Substitutions in a minibinder for an archaeal tRNA methyltransferase

The target is tRNA (cytidine(56)-2'-O)-methyltransferase from a Candidatus Bathyarchaeota archaeon. The site spans helices, loops and strand residues, and faces a 63-residue binder with two helices. All structures and binding outcomes here are computer predictions, not measurements.

Target sequence: MTITVLRLGHRPQRDKRLSTHLILCARALGAEKVIYTGMRDPRLEESIVSVVNEWGGSFDIEYTASHRGVIRNWDGKIVHLTMYGLQAHEASREVKEIDEPLLIVVGGAKVPWDVYEGADWNVSVTTQPHSEVSALAIFMHLLQGDMALQHEFPGGRLKITPNPKGKDVEIEGGRRGRGSAKTKSSEST

Starting binder: NSSEEEDDEFQRALERFERQMAERYREYVRRHGGHLSEEDRREFYQLFRRAFREFLREWRRRQ

The predicted pose of the binder on its target:
């Protein structure tokens, strides 16, 4: 199962840190791509590319003007993370059995009804208010179990080797990282 | 701006739906003696899923 994350409603001036953390969380837990909507943010895209080059692996970031095309054209299953949905523990039992590409949609303050309608599952991680980053992390862990924490990121300039007393940081690849990141932008209505 | 008004109206309808389901959950728990087995939780999960789909169909029909 491949995982793509759709981040709705990015606002560069208000959401810079939140969107960065969400995208890095998605990458660290094994998503292959993030698509975001809202306002195009080239600095966000450059920041993510820099992380992939430094820390390795393959990961793509893409802007699109409208979520509707992404959802309508998705050739797989769609999970929408929301406060108003199915209990995550139970939903994850169904979702992890899927052998199709998975799109995980993470909304902002107000999500239009067509996102709820287009999702195969609308899932609530907890009944209490919390960050969309936390919701994504918990749900991806429910899907993957311990493997969510064990993804490898080859070709990075930096590598951490955990040990009982801390972390050993090594500089690999010499002058530049070898990670693979792509950016893409599309306008659709 | 009808799109913002539609989103606001949907948000309010969704909040009403969630309150109704919270009440149904509490009643379901009470009918099961204050405790849900794993099978009971799965049964309510399916009830919730069906109710949510019906809520969305009714919303769409009003469009």
């Amino acid at each position: 199962m491949t995982i793509t994350v759709l981040r709705l409603g990015h606002r560069p001036q208000r959401d810079k840190r939140l969107s960065t953390h969400l995208i890095l969380c998605a990458r660290a837990l094994g998503a292959e791509k993030v698509i975001y909507t809202g306002m195009r943010d080239p600095r966000l895209e450059e920041s993510i590319v820099s992380v992939v080059n430094e820390w390795g692996g393959s990961f793509d970031i893409e802007y699109t003007a409208s979520h509707r095309g992404v959802i309508r054209n998705w050739d797989g299953k769609i999970v929408h993370l929301t406060m108003y949905g199915l209990q995550a523990h139970e939903a994850s039992r169904e979702v992890k059995e899927i052998d199709e590409p998975l799109l995980i949609v993470v909304g902002g303050a107000k999500v239009p009804w067509d996102v709820y309608e287009g999702a195969d599952w609308n899932v609530s991680v907890t009944t209490q208010p919390h960050s969309e980053v936390s919701a994504l992390a918990i749900f991806m862990h429910l899907l993957q179990g311990d493997m969510a924490l064990q993804h490898e990121f080859p070709g990075g300039r930096l590598k951490i080797t955990p040990n009982p007393k801390g972390k050993d940081v090594e500089i690999e690849g010499g002058r530049r990282g070898r990670g693979s990141a792509k950016t893409k932008s599309s306008e659709s209505t | 701006n009808s799109s913002e008004e539609e989103d606001d109206e949907f948000q309010r309808a969704l909040e009403r739906f969630e309150r109704q389901m919270a009440e149904r959950y509490r009643e379901y728990v009470r009918r099961h003696g204050g405790h849900l087995s794993e099978e009971d939780r799965r049964e309510f999960y399916q009830l919730f899923r069906r109710a949510f789909r019906e809520f969305l169909r009714e919303w769409r029909r009003r469009q």

The site includes the Y84 to Q87 loop, the helical stretch from E90 to E94, and a patch running from K110 through W113 and Y116 to N122. Labels such as Y84 always mean target residues, while numbered positions belong to the binder. Each step modifies the incumbent, the best design so far, and is compared with it.

In the first helix, L to Q at position 14, E to H at position 15 and E to Q at position 18 accompany F to L at position 52 in the second. All four originals touch Y84, positions 14 and 52 also meet Y116, and position 52 reaches G85. How does the variant fare? It ranks far lower, with no reliable pose. Thinning the hydrophobic cover over both tyrosines may be responsible, though no substitution is tested alone.

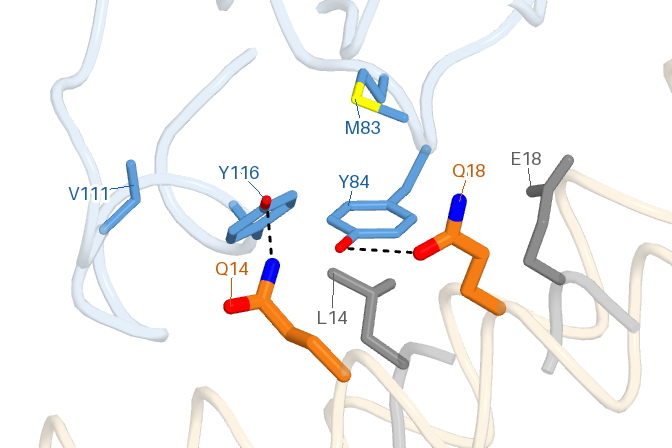
L to Q at position 14 and E to Q at position 18 near Y84 and Y116, with old side chains gray, new ones orange and target residues blue. Only one of the repeated predictions is pictured each time, with dashes for its possible hydrogen bonds; a bond that most other predictions lack is treated as absent in the text.

What follows from N to G at position 1, a loop residue with no lasting target contact? The ranking hardly moves, and the starting design stays. Glycine only grazes R68, so this end probably contributes little.

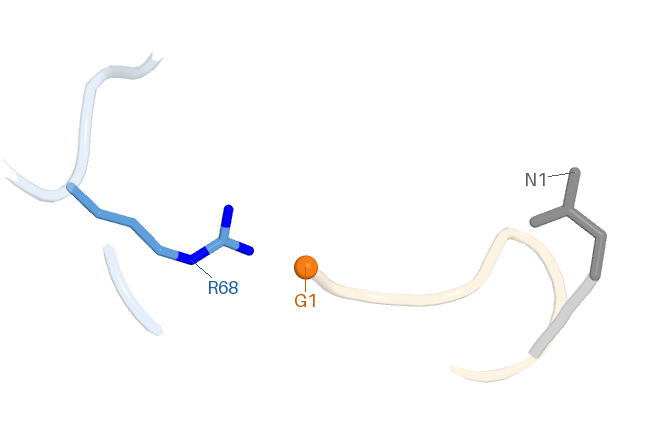
N to G at position 1 near R68, with the old binder overlaid on the new pose.

In the second helix, E to Y at position 38 replaces a salt bridge partner of R93. What is the effect? The design ranks far lower and cannot be placed with confidence. The acid may be needed here to offset the arginine at position 42, which also lies near R93.

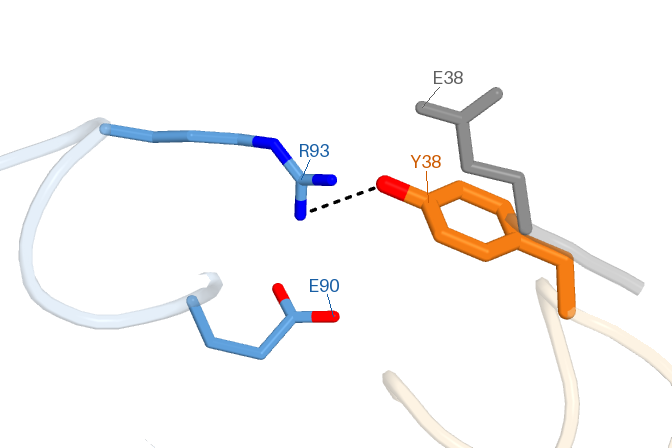
E to Y at position 38, with E90 and R93.

The next step combines E to L at position 18, R to Y at position 41, R to E at position 49 and R to Y at position 60. Position 18 touches Y84 and position 41 brushes E90. Position 49 lies against L86 and W121 and pairs with E94, while position 60 lies against W113 and pairs with E117. Where does this land? Far lower, without a dependable pose. Removing arginines that face acids, and putting an acid near E94, is a plausible cause.

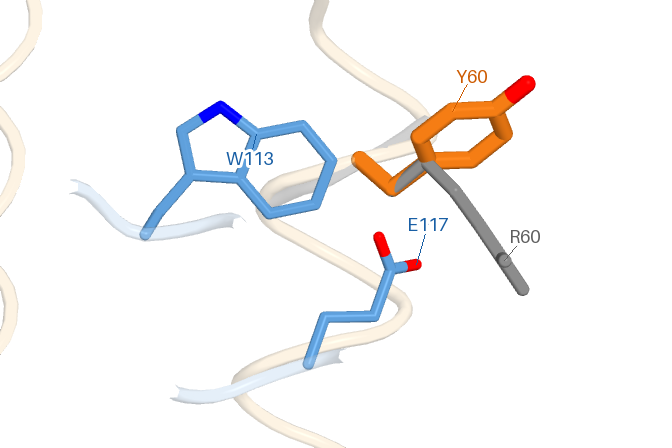
R to Y at position 60 near W113 and E117, with the variant overlaid on the earlier design's pose.

Consider R to W at position 42, which sits near the like-charged R93, with R to K at position 49, which contacts L86, E94 and W121. How does the pair compare? It ranks higher and becomes the incumbent. Tryptophan lies across E90, R93 and E94, while lysine keeps L86 and the E94 salt bridge but leaves W121. Trading repulsion for broad packing probably helps, though the credit cannot be divided.

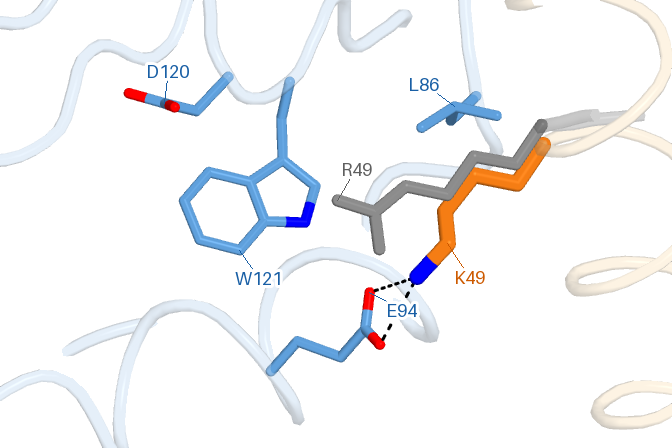
R to K at position 49, with L86, E94 and W121.

What about F to Q at position 48, where the ring rests on G85 and L86? This substitution ranks higher and is carried forward. Glutamine retains only L86. A flexible polar side chain may suit this loop edge better, but the contacts alone do not explain the gain.

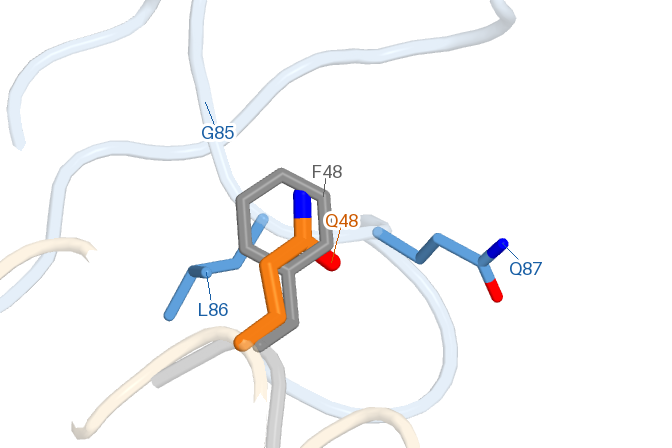
F to Q at position 48, beside G85, L86 and Q87.

Now E to Q at position 15 and Y to F at position 25 join K to E at position 49 and L to N at position 56. The originals respectively touch Y84, skim Q87, contact L86 and E94, and rest on Y116. What results? The variant ranks far lower. Position 15 keeps Y84, position 25 drifts free, and position 56 swaps Y116 for a hydrogen bond to W113. Position 49 now sets an acid against E94, a likely penalty shared with the earlier variant carrying glutamate there.

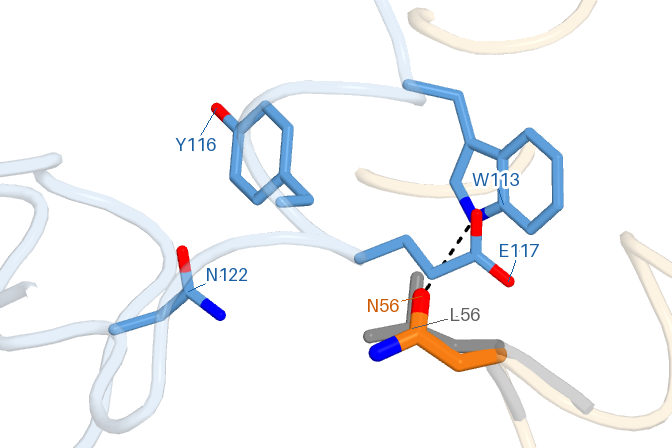
L to N at position 56, near W113 and Y116.

Take D to Y at position 7, E to H at position 18, E to R at position 38 and Y to F at position 45. Position 7 touches K110 and P112, position 18 touches Y84, and position 38 now only grazes R93. Position 45 covers L86, E90, A91 and E94, hydrogen bonding to the last. Does the ranking shift? Scarcely, so the incumbent stays. The new tyrosine meets K110 and V111, histidine keeps Y84, and phenylalanine loses only E94. Even arginine beside R93 is tolerated, suggesting that position 38 matters less with tryptophan at position 42.

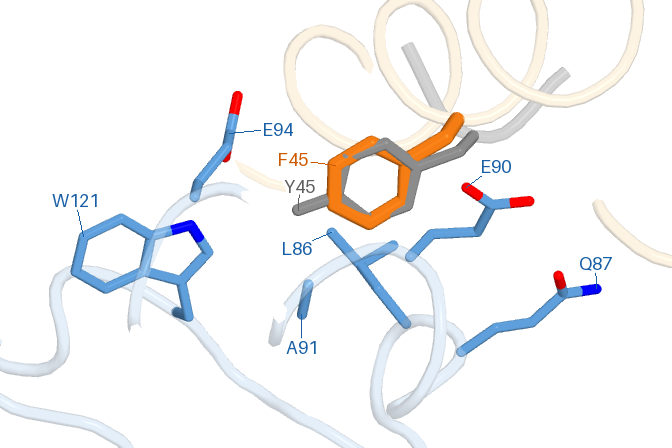
Y to F at position 45, with L86, E90, A91 and E94.

How does D to N at position 7, against K110 and P112, fare alone? It ranks about level and is not kept. Asparagine hydrogen bonds to the K110 backbone while nearby bonds rearrange, so the charge seems dispensable.

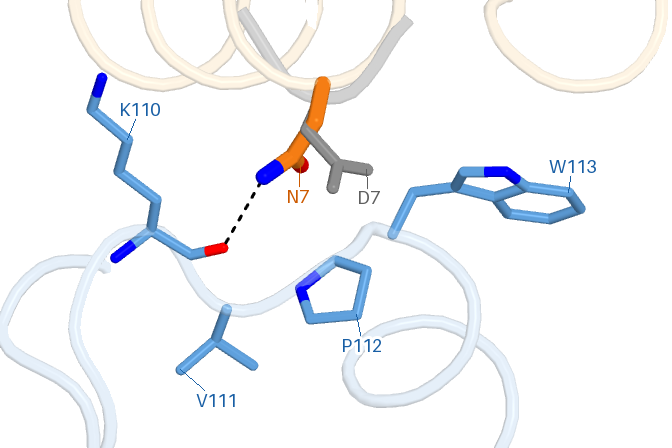
D to N at position 7, beside K110 through W113.

Another step joins L to I at position 14, E to Y at position 18, R to N at position 41 and Y to V at position 45. The first two originals touch Y84, with position 14 also on Y116. Position 41 now pairs with E90, and position 45 spans L86, E90, A91 and E94. What happens? The design ranks far lower. The first two keep their partners, but the E90 salt bridge becomes a hydrogen bond, and valine misses A91 and E94. Losing the ring may be costly, since the phenylalanine variant held level.

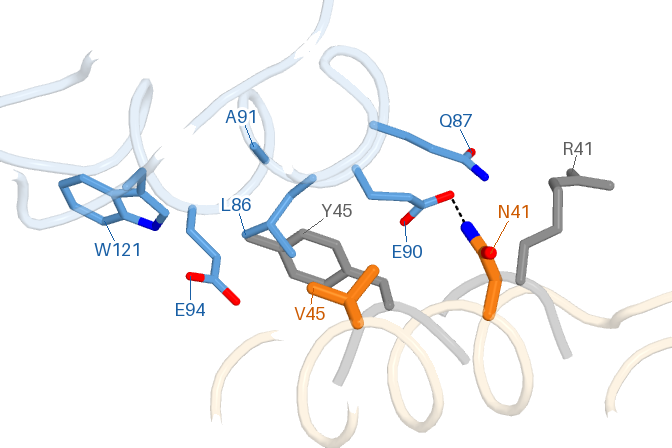
Y to V at position 45 and R to N at position 41, near L86, E90, A91 and E94.

Where does the ranking go with R to E at position 41, the partner of E90, and Q to F at position 48, the neighbour of L86? It goes lower. Glutamate barely reaches E90, and phenylalanine regains G85. Undoing the earlier gain at position 48 probably contributes, as may the lost salt bridge.

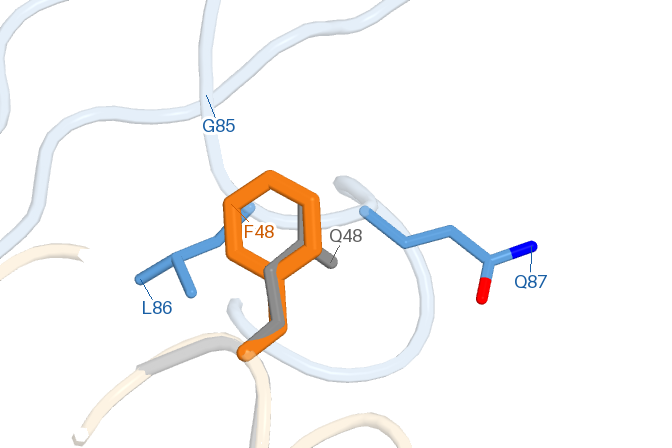
Q to F at position 48, beside G85, L86 and Q87.

Next come E to D at position 38, W to Y at position 42, Q to A at position 48 and R to W at position 60. The originals respectively brush R93, cover E90, R93 and E94, touch L86, and contact W113 and E117. How do these compare? Together they rank lower. Aspartate still brushes R93, tyrosine bonds to E94 but leaves E90, alanine hardly reaches L86, and tryptophan keeps only W113. Reduced coverage and the missing E117 salt bridge could both matter.

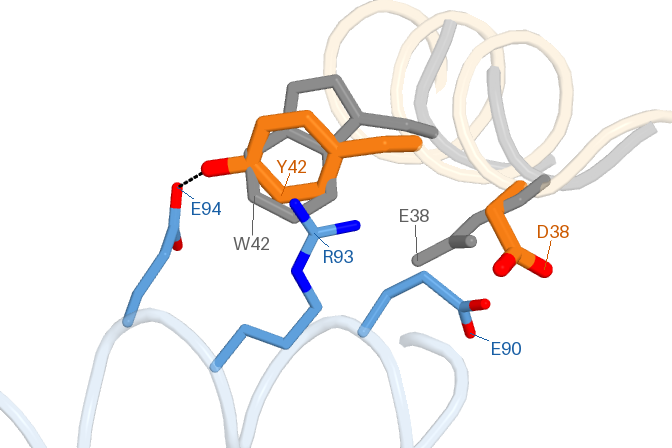
W to Y at position 42 and E to D at position 38, with E90, R93 and E94.

Suppose N to G at position 1 accompanies E to M at position 18, F to Y at position 52 and W to F at position 59. Position 1 has no stable partner, position 18 touches Y84, position 52 meets Y84, Y116 and N122, and position 59 rests on W113. What is the outcome? This combination ranks higher and takes over as incumbent. Glycine skims R68, methionine keeps Y84 and phenylalanine keeps W113. Tyrosine lies against L86 and N122 and hydrogen bonds to the Y84 backbone. That bond may anchor the loop, though its contribution is not isolated.

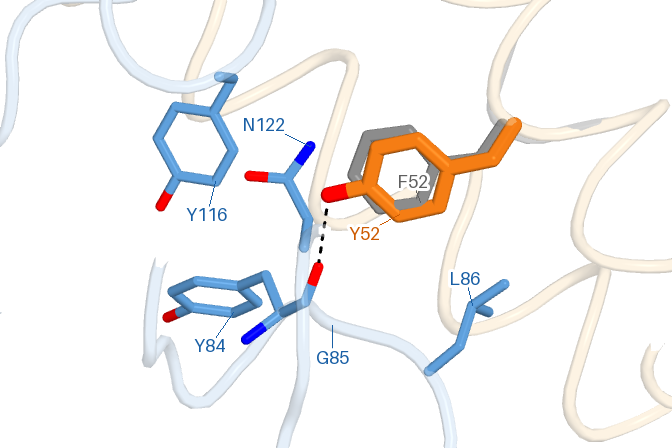
F to Y at position 52, with Y84, L86, Y116 and N122.

What comes of F to L at position 59 and R to Y at position 60, where both originals touch W113 and the arginine pairs with E117? The pair ranks lower. Leucine scarcely reaches W113, and tyrosine keeps W113 but loses E117. Either loss could be responsible.

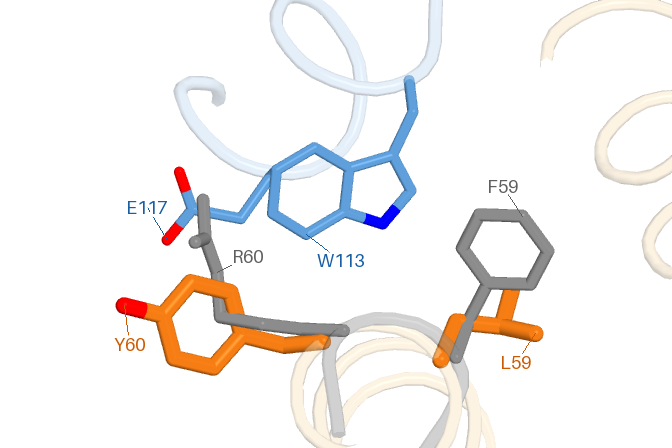
R to Y at position 60 and F to L at position 59, with W113 and E117.

Consider D to N at position 7, D to R at position 8, Q to M at position 11 and F to W at position 59. The originals respectively contact P112 and the W113 backbone, pair with K110, hydrogen bond to Y84, and rest on W113. Does the design move? Its ranking is essentially unchanged, and the incumbent remains. Asparagine adds a bond to the V111 backbone, arginine finds no steady partner, methionine covers Y84 and Y116, and tryptophan keeps W113. Gains and losses may cancel.

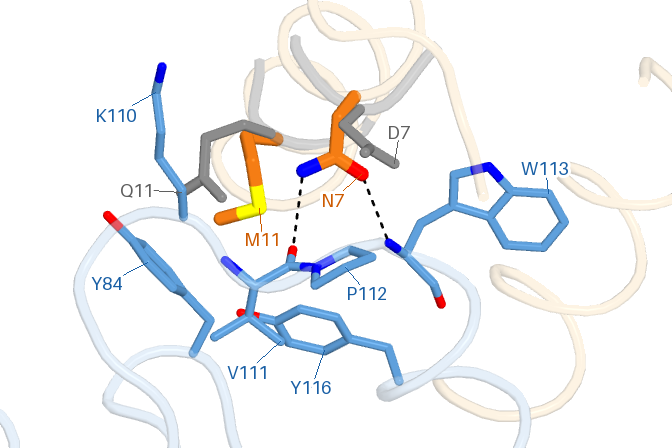
D to N at position 7 and Q to M at position 11, near Y84, V111, W113 and Y116.

The best design carries glycine at position 1, methionine at 18, tryptophan at 42, glutamine at 48, lysine at 49, tyrosine at 52 and phenylalanine at 59. It ranks far higher than the start, with a confidently predicted interface.

Final binder: GSSEEEDDEFQRALERFMRQMAERYREYVRRHGGHLSEEDRWEFYQLQKRAYREFLREFRRRQ

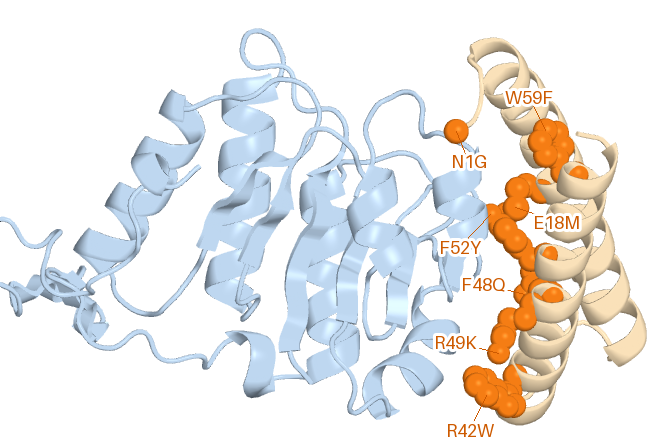
The final complex, with the target pale blue, the binder pale orange and side chains that differ from the start as orange spheres.

The predictions favor broad packing with well-placed positive charges. Aromatic rings suit positions 42 and 45 over the E90 to E94 helix, and position 59 against W113. Hydrophobic side chains at positions 10, 14, 18 and 56 cover Y84, W113 and Y116. Along the Y84 loop, glutamine is preferred to phenylalanine at position 48, and tyrosine at position 52 offers a backbone hydrogen bond. Basic residues at positions 49 and 60 meet E94 and E117, while positions 1 and 7 tolerate change. Although most evidence comes from combined substitutions, the predictions argue against an acid at position 49, a non-aromatic residue at 45, 52 or 59, and an aromatic replacement for the arginine at 60.